Engineer: The target is dihydrofolate reductase from Agromyces sp. Leaf222: MGLVWAEAEGGVIGRDGGMPWHVPEDLAHFKAVTLGAPVVMGRKTWDSLNPRFRPLPGRRNVVVTRQAGWAVEGADAAASVDEALALVGDVDRVWVIGGSELFGSTLALADRLEVTELRHADGAFRPADGDVLAPPVGPEFEPTRGDEHTSASGIRYRFVTYRRP

The starting nanobody, numbered sequentially along its chain, is: QVQLVESGGGLVQPGGRLRLSCAASGFNFNAYLMQWYRQSPGTERELVAAISPGGSTTDYGDSVKGRFTISRDNAKTTVYLEMNSLKPEDTATYYCSASNRFQEYWGRGTQVTVSS

Backbone model:
Amino acid sequence: MGLVWAEAEGGVIGRDGGMPWHVPEDLAHFKAVTLGAPVVMGRKTWDSLNPRFRPLPGRRNVVVTRQAGWAVEGADAAASVDEALALVGDVDRVWVIGGSELFGSTLALADRLEVTELRHADGAFRPADGDVLAPPVGPEFEPTRGDEHTSASGIRYRFVTYRRP
Amino acid sequence: QVQLVESGGGLVQPGGRLRLSCAASGFNFNAYLMQWYRQSPGTERELVAAISPGGSTTDYGDSVKGRFTISRDNAKTTVYLEMNSLKPEDTATYYCSASNRFQEYWGRGTQVTVSS
Repeated sequence: MGLVWAEAEGGVIGRDGGMPWHVPEDLAHFKAVTLGAPVVMGRKTWDSLNPRFRPLPGRRNVVVTRQAGWAVEGADAAASVDEALALVGDVDRVWVIGGSELFGSTLALADRLEVTELRHADGAFRPADGDVLAPPVGPEFEPTRGDEHTSASGIRYRFVTYRRP
Repeated sequence: QVQLVESGGGLVQPGGRLRLSCAASGFNFNAYLMQWYRQSPGTERELVAAISPGGSTTDYGDSVKGRFTISRDNAKTTVYLEMNSLKPEDTATYYCSASNRFQEYWGRGTQVTVSS
């Protein structure tokens, strides 16, 4: 099981009802990492997808929620992460794509994290009150850090793969 | 259908001003980052301005900082770009964009020409 997210300095993954940045290269990276594999998400993440363009194409979509009777066209519903994993069955890779609570509860089960690290030159993306944060990644994960690049929007980014040794 | 429709472009003299609008429909607008990009012939598309879903955080390209202001009206699902002190180098096609972590959408663009 893998987790995939993008974070700004200090672990910020959400602000003000969504993400305050866009890095087209990260969108492309997310598609490349997840395409062809089942994706597992919380209900808020499912709700953030445009209804016309959900489920995310080319991927089995599984939504984890404790709401009784929750069901939607295009996704499998699961009451827990364990149920979600049982639904997808014996597959090579499953990706958890958000949100923060689901990342926190699944980190211990993950063998691979695909993290995009972002920063803005003037520090605009540093943590603020009310921000949504990524779970802390501990020393049990060994990072492989890619080169830093600059997006067309001036945001600096790099891709980091974390693996359990 | 997702639609992003830019308007308010045109011909203006140096030092003038314009207000661009982008009317959005077909998606949950309040959950999306809204951006303005521009592109001149022979150049790559560049960020002009960005505004967070709730409107509390804005960002600007260095060349427009202090002259342009982005804003959004979530009730009208519309994003705006106030363009002041326009220069010939601001001449470009201006594109409205909506994005989140998983999806992005683009308008067709509106032409802004700054010339005497």

Analyst: None of these binders has been made or tested, so all structures and binding effects are predictions.

Engineer: What does D59Y do in the binder's CDR2?

Analyst: Predicted binding is unchanged, so the starting design remains the running best. Aspartate hydrogen-bonds to target H120 but sits near the negative charge of target D122. Tyrosine gives up both to rest against target F125, which may be an even trade.

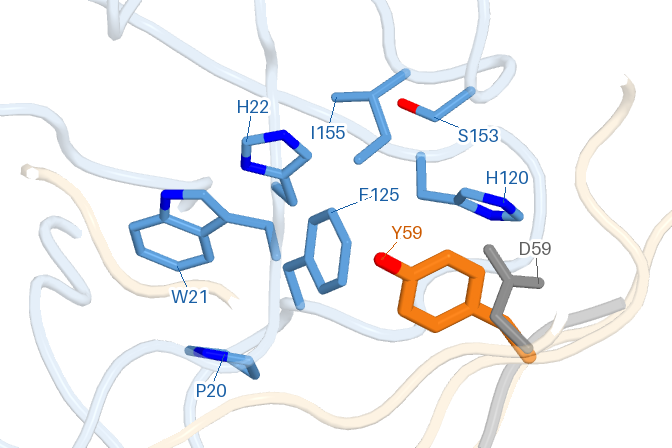
D59Y near target H120 and F125, with the old side chain gray, the new one orange and target residues blue. The close-ups each come from a single predicted structure, whose polar contacts are dashed; the text goes by what most predictions agree on, which may be fewer bonds.

Engineer: What about G54A+G55D, in the same loop?

Analyst: The calculation strongly disfavors it. Both glycines hydrogen-bond to target D16 through their backbones, and the mutant cannot be placed reliably. An aspartate near D16 may be repelled, but the two swaps cannot be separated.

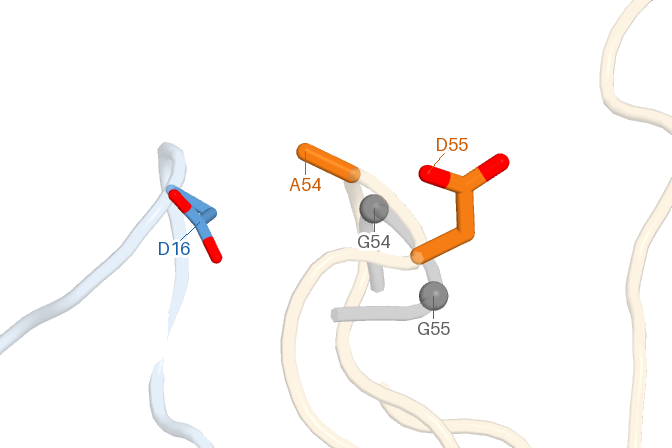
G54A+G55D beside target D16.

Engineer: And E104M, in CDR3?

Analyst: It is predicted to be tolerated, and is not kept. Methionine still touches target H22 but loses glutamate's hydrogen bond to it and the contact with target L27, suggesting that neither is essential.

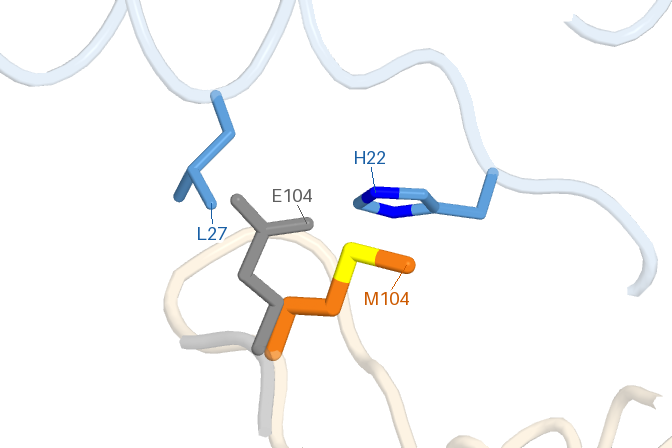
E104M with target H22 and L27.

Engineer: How does G54K fare in CDR2?

Analyst: Predicted binding is about the same, so glycine stays. Lysine keeps a backbone hydrogen bond to target D16 and trades the backbone-to-backbone bond for packing. This position can apparently accept a side chain.

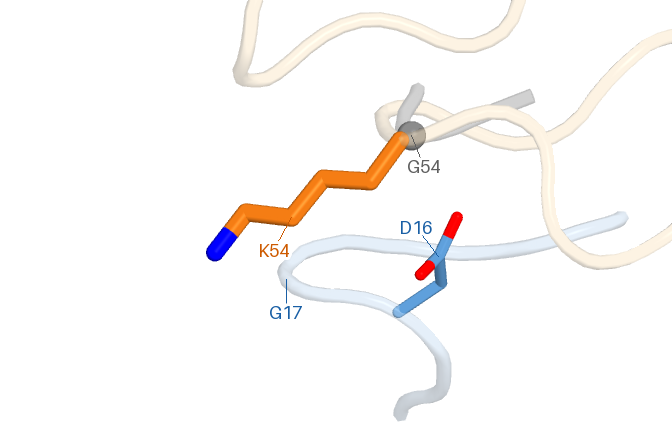
G54K beside target D16 and G17.

Engineer: What happens with Y32H+S52D, across CDR1 and CDR2?

Analyst: Predicted binding is sharply reduced, with no trustworthy model of the complex. Binder Y32 only grazes target S48, L49 and N50, while binder S52 hydrogen-bonds to target D16. Repulsion from D16 is again plausible, though the histidine may contribute.

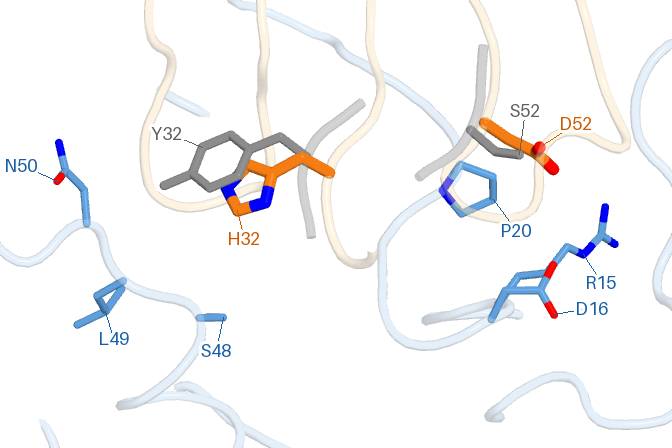
Y32H+S52D with target D16, P20, S48 and N50.

Engineer: And N28Y+S99N, in CDR1 and CDR3?

Analyst: The pair is predicted to be damaging. Binder N28 hydrogen-bonds to the backbone of target D47, and binder S99 to target H22. Larger residues might disrupt either bond, but the mutant's placement is too uncertain to tell.

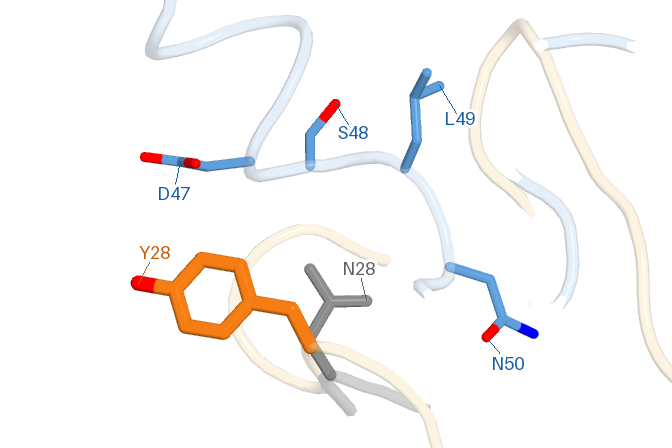
N28Y near target D47 through N50.

Engineer: What does L33N do in CDR1?

Analyst: Predicted binding is improved, and this becomes the running best. Leucine lies against target P20, W21 and H22. Asparagine keeps the H22 contact and hydrogen-bonds to the backbone of target M19 and W21, while binder Q35 gains a bond to H22. Satisfying these polar groups seems to outweigh the hydrogen bonds lost by binder N28 and S52.

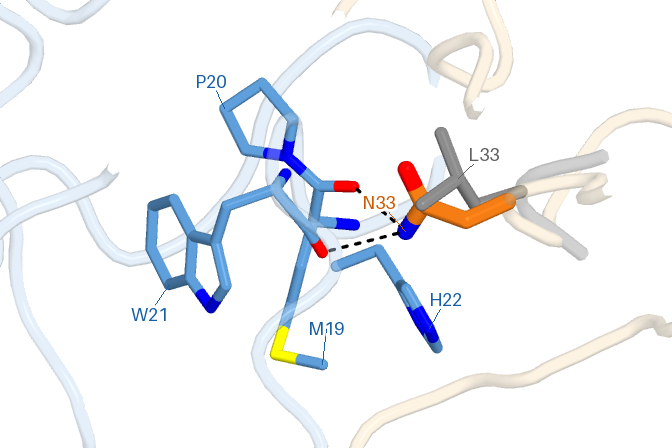
L33N against target M19 through H22.

Engineer: With that in place, what about Y105I in CDR3?

Analyst: The calculation favors it, and it is carried forward. Tyrosine touches target N50 and F53, whereas isoleucine here touches only N50. Binder Y32 and N100 gain hydrogen bonds to the backbone of target N50 and S48, respectively, and binder V2 reaches target R52. The smaller side chain may let its neighbors settle closer.

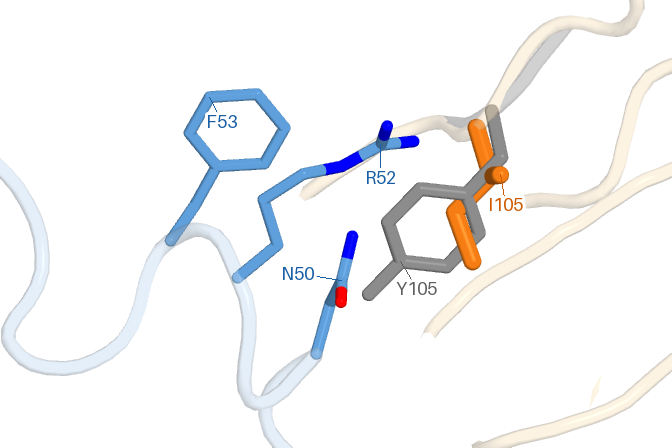
Y105I with target N50, R52 and F53.

Engineer: And A31G, in CDR1?

Analyst: It is predicted to be tolerated, leaving the running best as it is. Both residues merely brush target G17 and G18, so the methyl group probably contributes little.

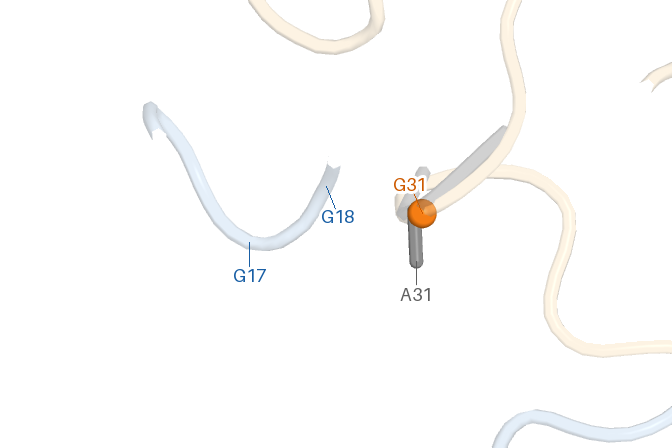
A31G near target G17 and G18.

Engineer: How does S56D fare in CDR2?

Analyst: Predicted binding is reduced. Serine hardly reaches target D16, but aspartate presses a like charge against it, and binder D59 loses its hydrogen bond to target H120. This single swap supports the inference that acids near D16 are costly.

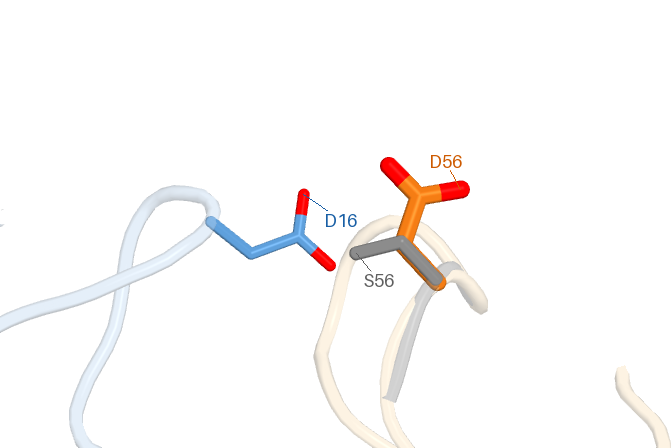
S56D beside target D16, with the old binder overlaid on the new pose.

Engineer: What about P53S, also in CDR2?

Analyst: It is disfavored by the calculation. Proline sits against target G18, while serine only skims that loop. Losing the ring probably costs both a snug contact and some CDR2 rigidity.

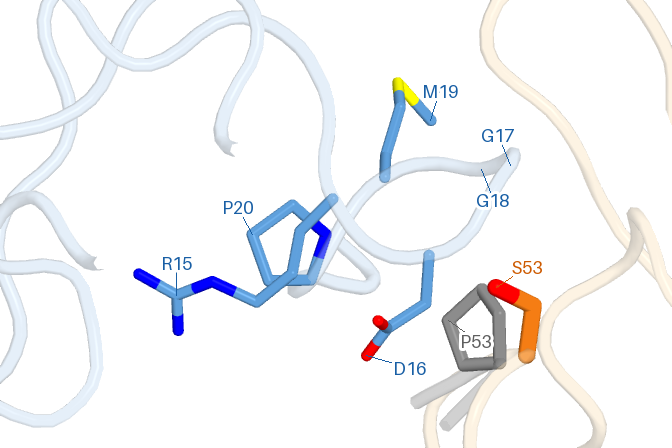
P53S along target R15 through P20.

Engineer: And A31G+T57I, in CDR1 and CDR2?

Analyst: This mutant is predicted to be advantageous, and both swaps join the running best. Binder position 31 stays marginal. At 57, threonine's glancing contacts become isoleucine packing against target A124 and F125, a nonpolar patch suited to it. Since A31G alone is neutral on the same background, T57I likely supplies the gain.

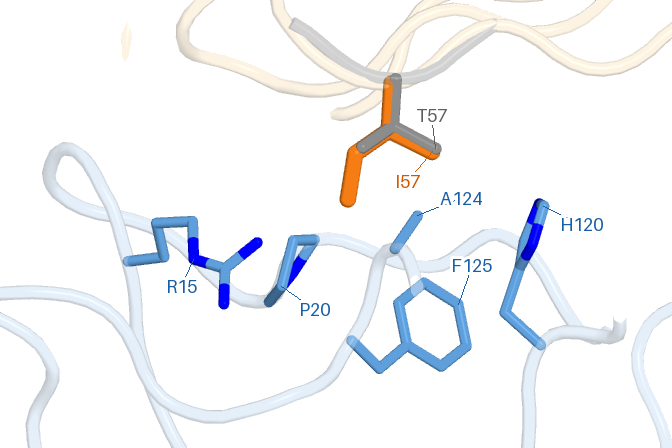
T57I with target P20, A124 and F125.

Engineer: What does Y32N do in CDR1?

Analyst: Predicted binding is improved, so it is kept. Its own contacts do not explain why: tyrosine hydrogen-bonds to the backbone of target S48 and N50, while asparagine has no lasting contact. The benefit may be indirect, as binder V2, F27 and E104 gain contacts with target P51, N50 and L27, respectively.

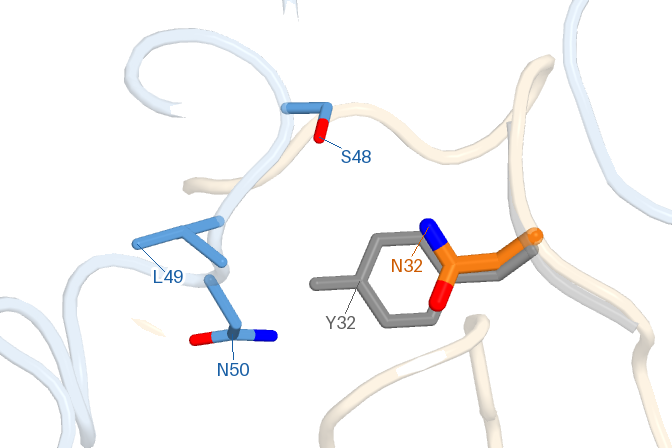
Y32N near target S48, L49 and N50.

Engineer: How about S52Y in CDR2?

Analyst: Predicted binding is unchanged, and serine stays. Tyrosine extends the contact from target P20 to W21, H22 and F125, but binder N33 stops packing against W21 and H22. The ring may simply take over surface already in use.

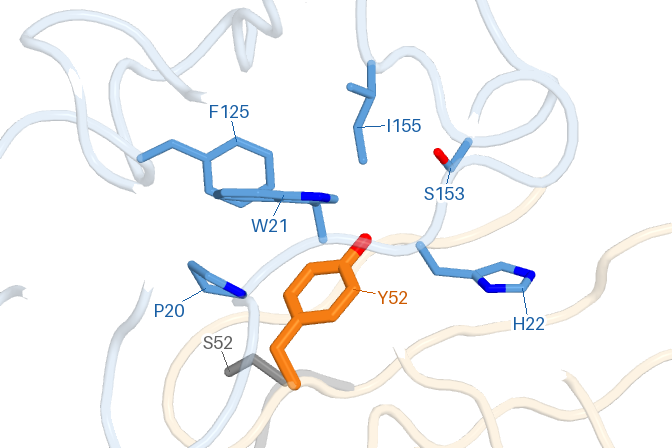
S52Y with target P20, W21, H22 and F125.

Engineer: And G31S, in CDR1?

Analyst: It is predicted to be tolerated, but is not adopted. Like glycine and alanine, serine makes only faint contact with target G17 and G18.

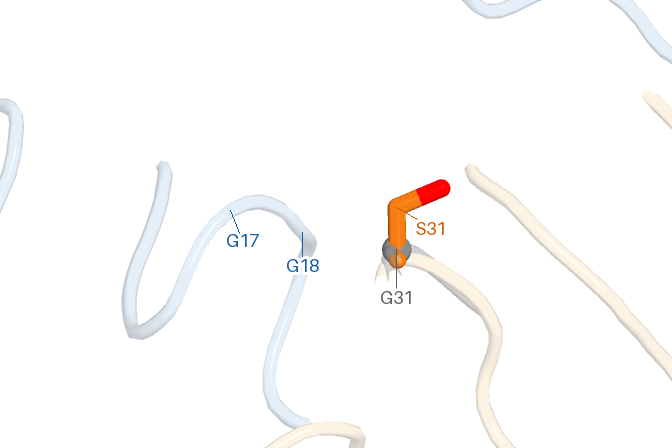
G31S near target G17 and G18.

Engineer: What happens with G54Y in CDR2?

Analyst: It is predicted to be damaging. In this background glycine scarcely meets target D16, whereas tyrosine makes backbone hydrogen bonds to it and lies against it and target G17. However, binder N33 loses packing with target W21 and H22, and binder V2 with target P51. Given the earlier tolerance of lysine, the cost may come from the rigid ring shifting the binder.

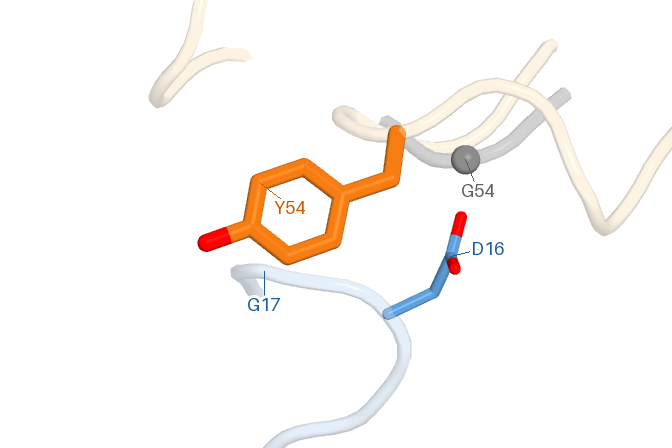
G54Y beside target D16 and G17.

Engineer: And F102R, in CDR3?

Analyst: Predicted binding is greatly reduced. Phenylalanine sits among target F30, T45, L49 and I97. Arginine keeps most of those contacts and hydrogen-bonds to the I97 backbone, but that probably cannot repay placing a charge in a largely hydrophobic pocket.

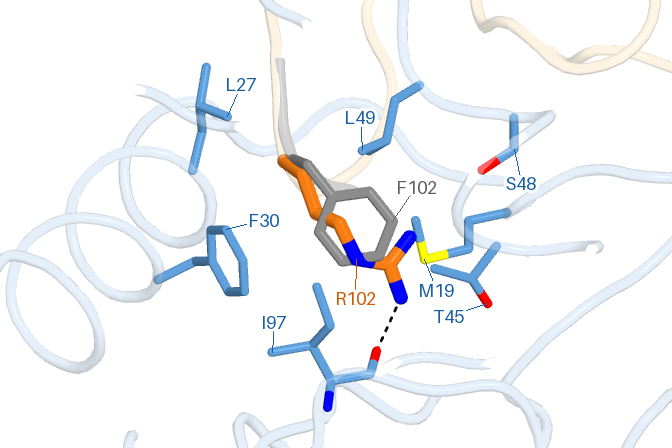
F102R among target F30, T45, L49 and I97.

Engineer: Which design is best overall?

Analyst: A31G+Y32N+L33N+T57I+Y105I, with a confidently modelled interface and predicted binding greatly improved over the start: QVQLVESGGGLVQPGGRLRLSCAASGFNFNGNNMQWYRQSPGTERELVAAISPGGSITDYGDSVKGRFTISRDNAKTTVYLEMNSLKPEDTATYYCSASNRFQEIWGRGTQVTVSS

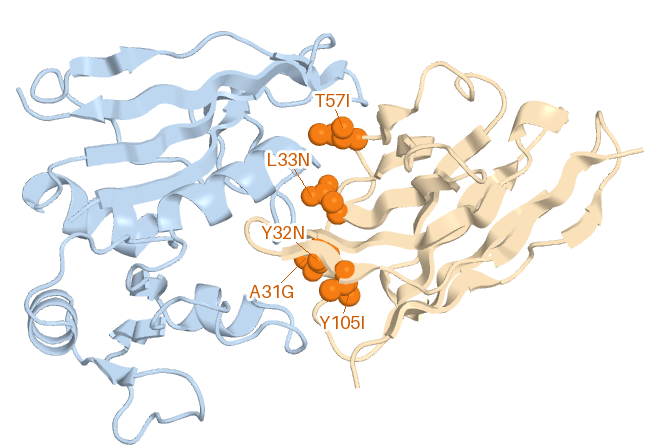
The final complex, with the target pale blue, the binder pale orange and the changed side chains as orange spheres.

Engineer: What does this target want from a binder?

Analyst: The predictions favor a CDR3 with hydrophobic F102 in the pocket formed by target F30, L49 and I97. Beside it, binder R101 forms a salt bridge with target D26, and binder N100 and Q103 hydrogen-bond to the target backbone, though no mutant probes those three.

They also favor a small polar side chain at binder position 33 to bond with the backbone of target M19 and W21, a nonpolar one at 57 for target A124 and F125, and proline at 53. At binder positions 32 and 105, asparagine and isoleucine, respectively, do better than tyrosine, while 31 accepts several small residues.

They argue against arginine at binder position 102, acids near target D16 and tyrosine at binder position 54. Extra contacts at one position are no guarantee of better predicted binding when its neighbors lose theirs.